Side-chain changes in a nanobody against a bacterial helix-turn-helix protein

The target is a bacterial helix-turn-helix domain-containing protein.

Target sequence: MNLGDIGTYIRERRRVLGITLKDLAELSGIGINTLNKIELGQANPTFRILMELFDVLGLEMSLSPKRTDVMKGPES

Starting nanobody, numbered sequentially along the chain: QVQLQESGGGLVQPGGSLRLSCAASGSISSMYQMGWYRQPPGKQREWVATIFNSGSIKYADSVKGRFAISRDNAKNTVYLQMNDLKPEDTAVYYCNAVRGSSPSWGQGTQVTVSS

Backbone model:
Amino acid sequence: MNLGDIGTYIRERRRVLGITLKDLAELSGIGINTLNKIELGQANPTFRILMELFDVLGLEMSLSPKRTDVMKGPES
Amino acid sequence: QVQLQESGGGLVQPGGSLRLSCAASGSISSMYQMGWYRQPPGKQREWVATIFNSGSIKYADSVKGRFAISRDNAKNTVYLQMNDLKPEDTAVYYCNAVRGSSPSWGQGTQVTVSS
């Protein structure tokens, strides 16, 4: 997962919620130019900025250990 | 798939007030967020206000201090109290609700502010 993947996910989530970049800027308190760069994968936002953005968009981030795949591992 | 129905729109003079309602066909307590949007004539739909399941509320700058969003979980209804209405508030007002990945949208109610 890279900044481009995160940016695409944020843009798609915003579009699903039916809000513009301007709306998201007002909701999140993040500048519209910064948001545009984030969506394009052209910014390296701080973790705090990402968490504020995810909160407004109704997204959460979770961590899991990397799995060593087995031939028929349990399905999550 | 919650069905949403807006009501309470109408014609009002500048400075007047209206209260919009958005009735849901199911429980709104499970919605992550519910909100109001509006589409002025000939313009794109724009965000107005959002209430989150936490009780947190956010408003667009253009309506802060004049509009108030609230909800009544027992009646499965979200409200938008609109005060000090101005001609630029003229629009079709839509409510939406988000649970999981997809929002549900109402069909809209017309608000017209003119003398």
């Amino acid at each position: 997962m890279n900044l481009g993947d995160i940016g695409t996910y944020i843009r798609e989530r915003r579009r699903v919620l039916g809000i513009t970049l301007k709306d998201l800027a007002e909701l999140s308190g993040i500048g519209i130019n910064t948001l545009n760069k984030i969506e394009l994968g052209q910014a390296n936002p701080t973790f705090r900025i990402l968490m504020e953005l995810f909160d407004v968009l109704g997204l959460e981030m979770s961590l899991s250990p990397k799995r060593t795949d087995v031939m028929k591992g349990p399905e999550s | 798939q919650v069905q949403l129905q807006e009501s309470g729109g109408g014609l009002v003079q500048p400075g007047g007030s209206l209260r919009l309602s958005c009735a849901a066909s199911g429980s709104i307590s499970s919605m992550y967020q519910m909100g109001w949007y509006r589409q002025p004539p000939g313009k794109q739909r724009e965000w107005v206000a959002t209430i989150f399941n936490s009780g947190s509320i956010k408003y667009a700058d253009s309506v802060k201090g004049r509009f108030a969003i609230s909800r009544d979980n027992a009646k499965n209804t979200v409200y938008l109290q609109m005060n000090d209405l101005k001609p630029e508030d003229t629009a079709v007002y839509y409510c939406n609700a988000v649970r999981g990945s997809s929002p549900s949208w109402g069909q809209g109610t017309q608000v017209t502010v003119s003398s």

Every structure and every verdict on binding here comes from computation, and none from measurement.

The first round makes G100R in CDR3 of the starting nanobody, which serves as the baseline. Gly100 forms a backbone hydrogen bond to the target's Arg13. The change is predicted to diminish binding greatly, and the variant cannot be placed reliably on the target. The loop may need glycine's flexibility, or may tolerate no added positive charge on its approach to Arg13.

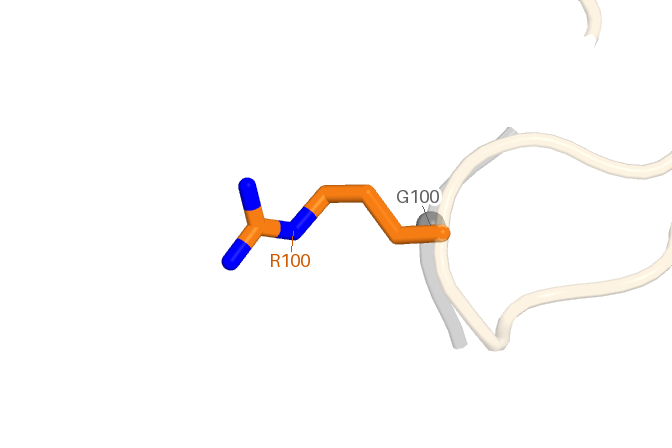
G100R is overlaid on the baseline pose, with the old side chain gray and the new one orange; target residues, blue in close-ups, are too distant to appear here. Each close-up shows one of several predicted models, with close polar atoms joined by dashes; the text counts only contacts that most of the models share.

S101I alters the neighbouring Ser101, whose backbone also hydrogen-bonds to the target's Arg13. This variant comes out behind in the prediction. No dependable pose emerges, so it is only an inference that isoleucine, branched close to the backbone, disturbs the loop's shape.

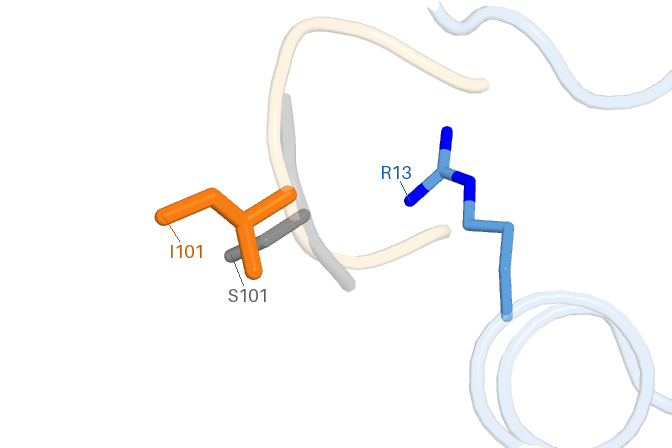
S101I is shown with the target's Arg13.

R99D reverses the charge of Arg99, a CDR3 residue with no lasting target contact. The modelled interface improves, and R99D enters the baseline. Asp99 has no regular partner either, but the binder's Arg45 now hydrogen-bonds to the backbone of target Gly18, and the binder's Trp105 rests against that glycine. The benefit seems indirect, perhaps arising through the loop's conformation or overall charge.

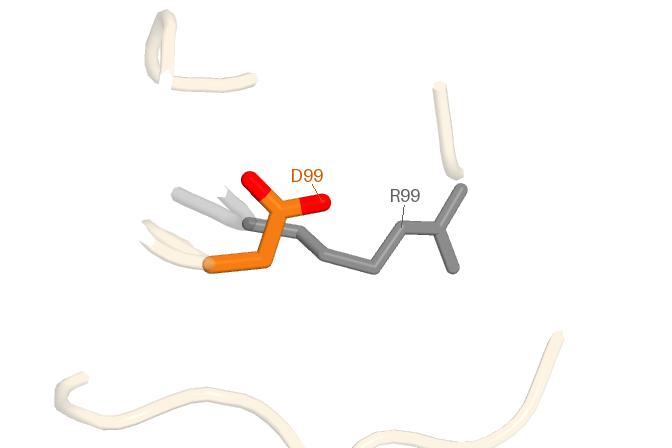
R99D is shown with no target residue near enough to draw.

In CDR2, K58N replaces a lysine that lies against the target's Leu27, hydrogen-bonds to its backbone and forms a salt bridge with target Glu52. Predicted binding falls sharply, and the model finds no convincing arrangement. Asparagine, shorter and uncharged, probably cannot do the lysine's several jobs.

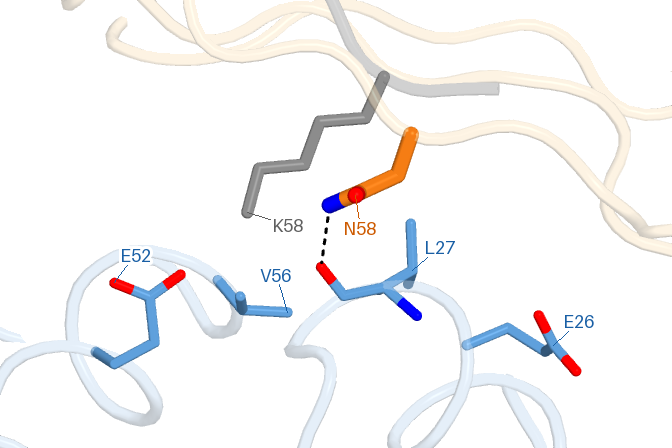
K58N is shown with the target's Glu26, Leu27, Glu52 and Val56.

Next comes Q33E in CDR1, where Gln33 only grazes the target's Val56. The modelled interface deteriorates badly, leaving no trustworthy pose. Glutamate is nearly the same shape as glutamine, so the likely trouble is its charge or the loss of the amide's hydrogen-bond donor.

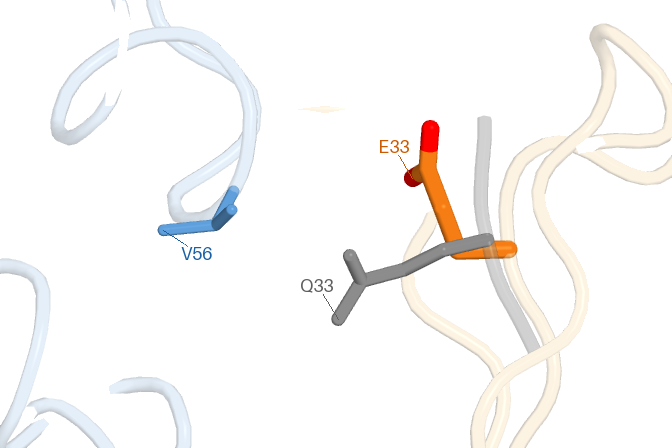
Q33E is overlaid on the baseline pose beside the target's Val56.

N96R lengthens Asn96, a CDR3 residue in faint contact with the target's Leu17. It finishes far behind the baseline in the prediction, with its placement uncertain. A long, charged side chain may be hard to accommodate against this hydrophobic part of the target.

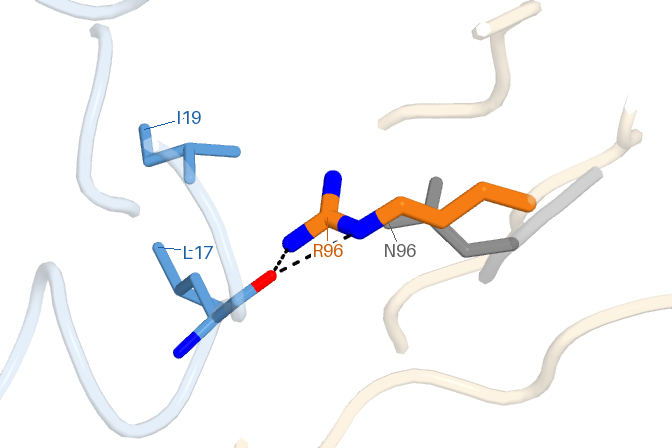
N96R is shown with the target's Leu17 and Ile19.

S56R puts arginine in CDR2 in place of Ser56, which makes no consistent contact. The change is predicted to boost binding and is carried forward. Arg56 forms salt bridges with the target's Glu52 and Asp55, although the binder's Trp105 loses its contact with target Gly18. Arginine apparently has the length and charge to engage an acidic helix face beyond serine's reach.

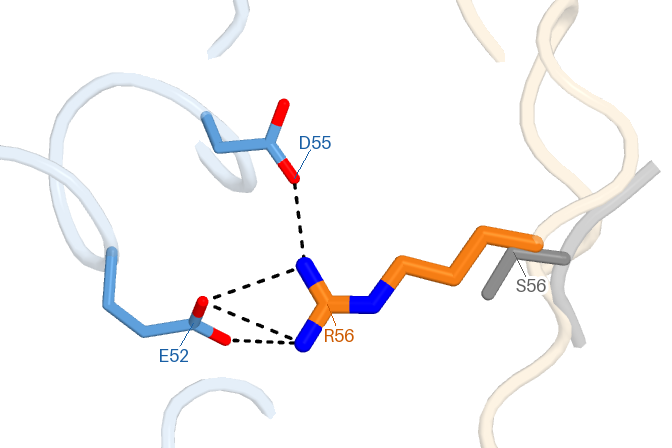
S56R is shown with the target's Glu52 and Asp55.

The following round combines V98D+P103A in CDR3. Val98 rests on the target's Leu17, and Pro103 on its Val16 and Leu17. The pair comes out ahead in the prediction, and both join the baseline. Asp98 stays against Leu17 and adds a salt bridge with target Arg13, while Ala103 keeps only the Leu17 contact.

Elsewhere in the binder, Gln33 gains a hydrogen bond to the backbone of target Val56, Tyr37 settles against target Asp23, and Arg45 forms a salt bridge with that aspartate. The binder's Ser101 loses its backbone bond to Arg13, and its Asp61 loses both a backbone bond and a like-charge approach to target Glu26. The new charge pairs plausibly help, but neither change can be credited alone.

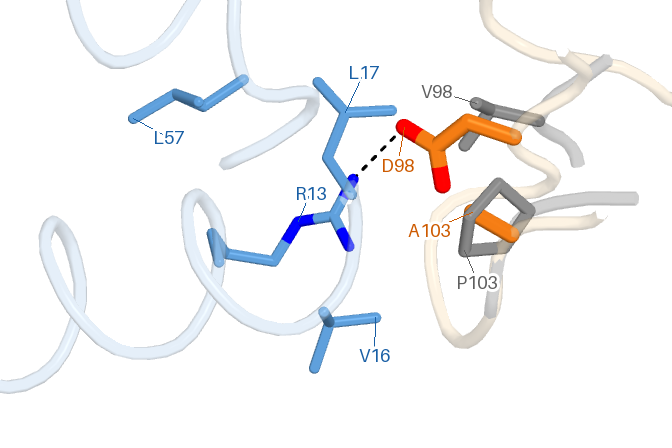
V98D+P103A is shown with the target's Arg13, Val16, Leu17 and Leu57.

T50Y introduces an aromatic ring in CDR2, where Thr50 just brushes the target's Leu27. The modelled interface deteriorates severely, and no reliable complex results. The space beside Leu27 is probably too small for tyrosine.

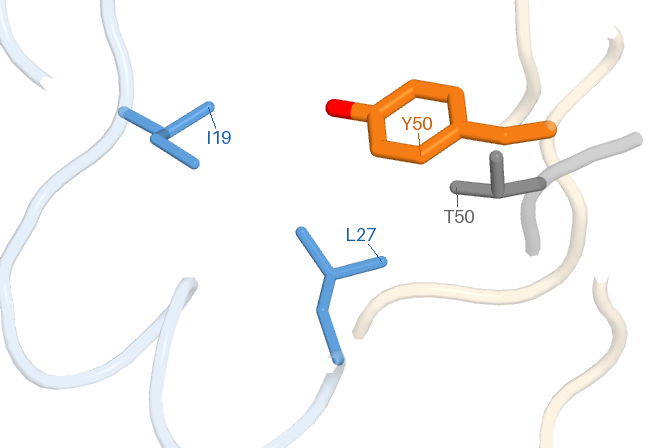
T50Y is shown with the target's Ile19 and Leu27.

Q33I returns to the binder's Gln33, now hydrogen-bonded to the backbone of target Val56. A large loss of binding is predicted, with no well-defined pose. Isoleucine's side chain, like glutamate's, cannot donate a hydrogen bond, which may account for both results.

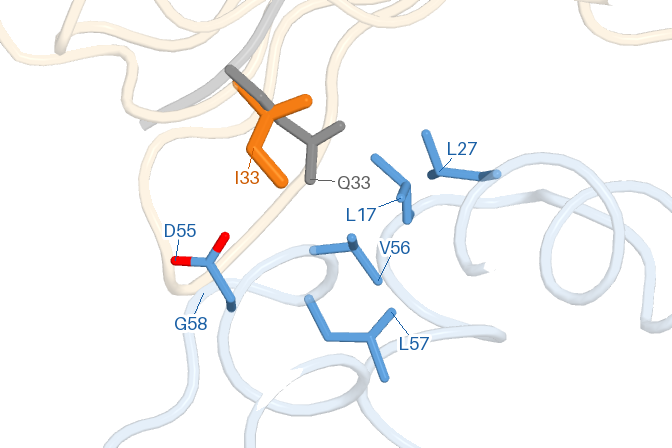
Q33I is overlaid on the baseline pose with the target's Leu17, Leu27 and Asp55 through Gly58.

F52M exchanges a CDR2 phenylalanine, which leans on the target's Val56, for a flexible methionine. The prediction puts it behind the baseline. Met52 still meets Val56, and the binder's Thr50 gains contact with target Leu27, so the contacts do not explain the loss. The rigid ring may simply fit better.

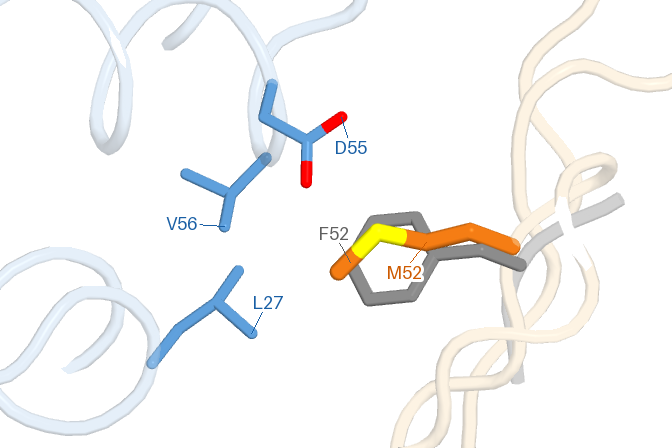
F52M is shown with the target's Leu27, Asp55 and Val56.

Y32S+D98V alters two loops together. In CDR1, Tyr32 hydrogen-bonds to the backbone and side chain of target Asp55 and lies against that residue and Gly58. In CDR3, Asp98 pairs with the target's Arg13 and touches its Leu17. The combination is predicted to diminish binding. Ser32 scarcely reaches Gly58, and Val98 keeps Leu17 without the salt bridge, though the binder's Gly100 gains a backbone bond to Arg13. The lost contacts at either position, or both, could be responsible.

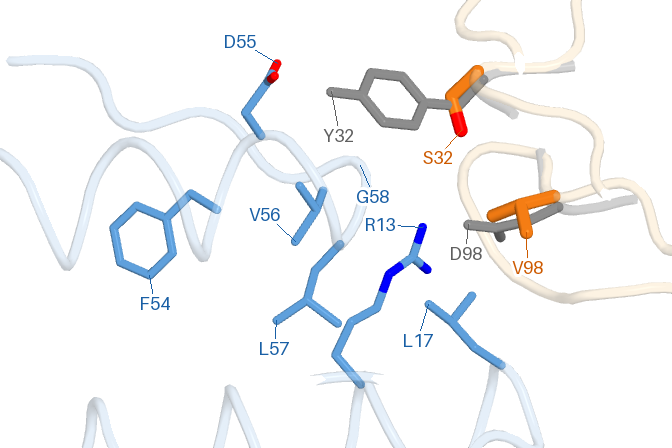
Y32S+D98V is shown with the target's Arg13, Leu17 and Phe54 through Gly58.

With Q33Y, tyrosine replaces the binder glutamine that bonds to the backbone of target Val56. The variant falls far behind in the prediction and has no credible docking arrangement. Tyrosine can donate a hydrogen bond, but its bulky ring would put the donor elsewhere. The position thus seems to need glutamine's size as well as its chemistry.

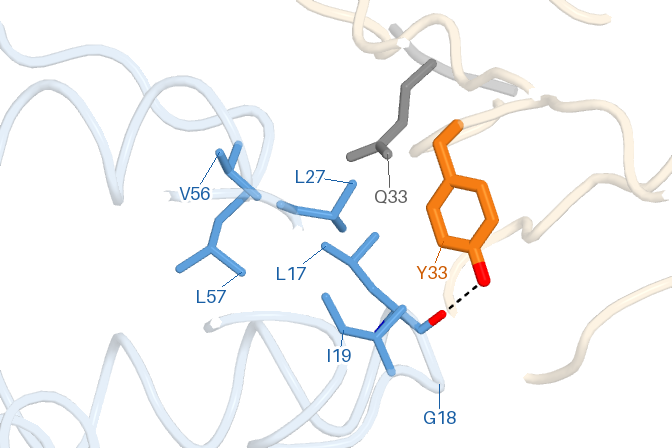
Q33Y is shown with the target's Leu17, Gly18, Ile19, Leu27, Val56 and Leu57.

S101L revisits the binder's Ser101, which now only skims the target's Arg13 and Val16. Predicted binding is essentially unchanged, and the baseline keeps serine. Leu101 touches the same residues just as lightly, while the binder's Gln33 gains contact with target Leu17 and its Gly100 a backbone bond to Arg13. Leucine may suit the loop better than isoleucine did, although the two were tried on different baselines.

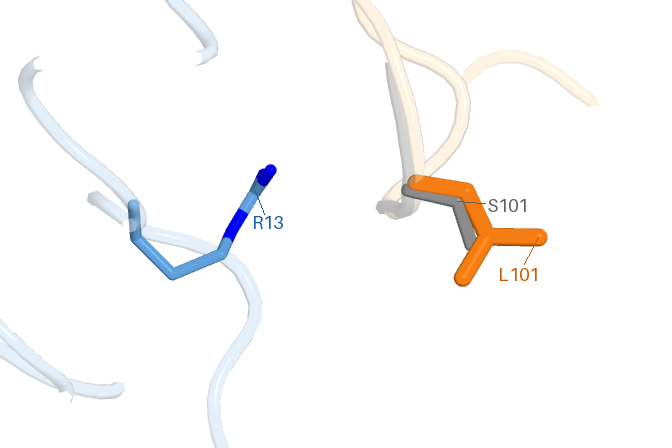
S101L is shown with the target's Arg13.

S101D+S102T changes that same serine along with the binder's Ser102, which lightly touches target Val16. The modelled interface deteriorates greatly. Both new residues retain the same marginal contacts, which leaves the drop unexplained; altered loop preferences are one possibility.

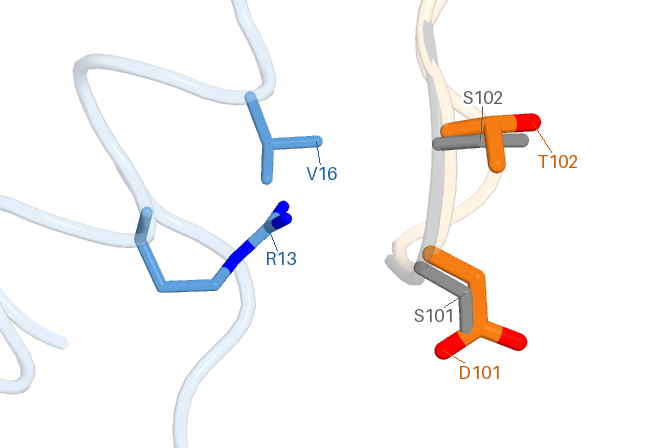
S101D+S102T is shown with the target's Arg13 and Val16.

R56S removes the CDR2 arginine that pairs with the target's Glu52 and Asp55. It is predicted to diminish binding steeply. Ser56 holds neither partner, and the binder also loses the salt bridge from Arg45 to target Asp23 and the hydrogen bond from Lys58 to the backbone of target Leu27. This suggests that Arg56 helps seat the wider interface.

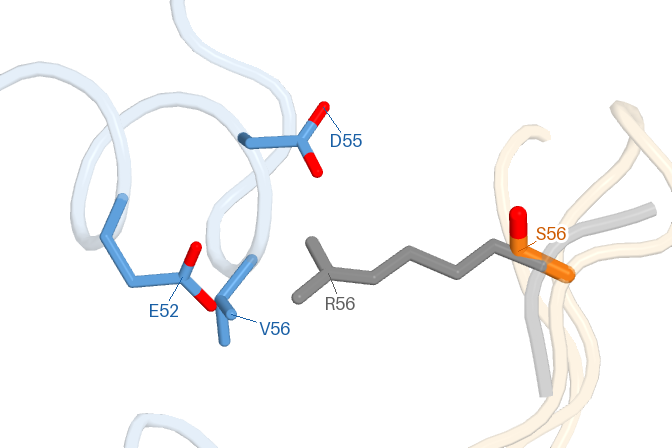
R56S is shown with the target's Glu52, Asp55 and Val56.

S101D is then made alone, at the binder serine that grazes the target's Arg13 and Val16. It comes out behind in the prediction, though by less than S101D+S102T. Asp101 remains in faint contact and forms no salt bridge with Arg13, while the binder's Gly100 gains a backbone bond to that arginine. The contacts offer no clear cause, but the comparison suggests that S102T added to the pair's loss.

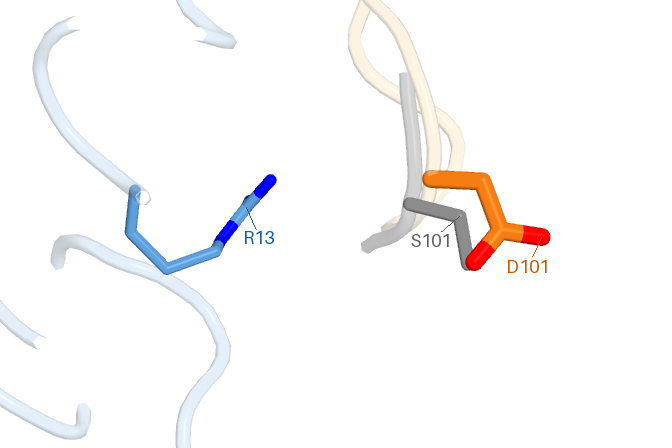
S101D is shown with the target's Arg13.

The best design overall carries S56R+V98D+R99D+P103A. It comes out far ahead of the starting nanobody in the prediction, and its interface is modelled with confidence.

Final sequence: QVQLQESGGGLVQPGGSLRLSCAASGSISSMYQMGWYRQPPGKQREWVATIFNSGRIKYADSVKGRFAISRDNAKNTVYLQMNDLKPEDTAVYYCNADDGSSASWGQGTQVTVSS

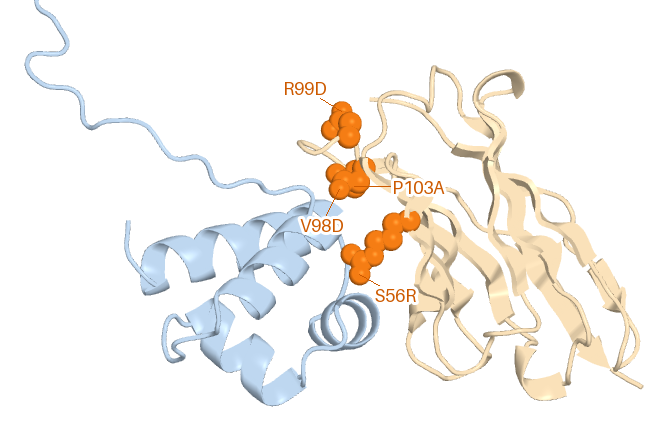
The final complex is shown with the target pale blue, the binder pale orange and the side chains that differ from the start as orange spheres.

Against this target, the predictions favor hydrophobic contact flanked by well-placed charges. Long, positive side chains suit binder positions 56 and 58, where Arg56 pairs with the target's Glu52 and Asp55 and Lys58 with Glu52. In CDR3 they favor aspartate over arginine at 99, and Asp98, facing target Arg13, together with Ala103. Glutamine is preferred at 33 and phenylalanine at 52, both meeting target Val56, while Tyr32 engages target Asp55.

The binder's framework also contributes modelled contacts, though these positions were never varied. Tyr37, Trp47 and Trp105 lie along the target's stretch from Leu17 to Leu27, and Arg45 pairs with its Asp23.

The predictions argue against shortening binder residues 56 or 58, putting bulky side chains at 50, 96 or 100, replacing Gln33, and using isoleucine or aspartate at 101. A light contact need not mean spare room, and a charge placed near its opposite need not form a salt bridge.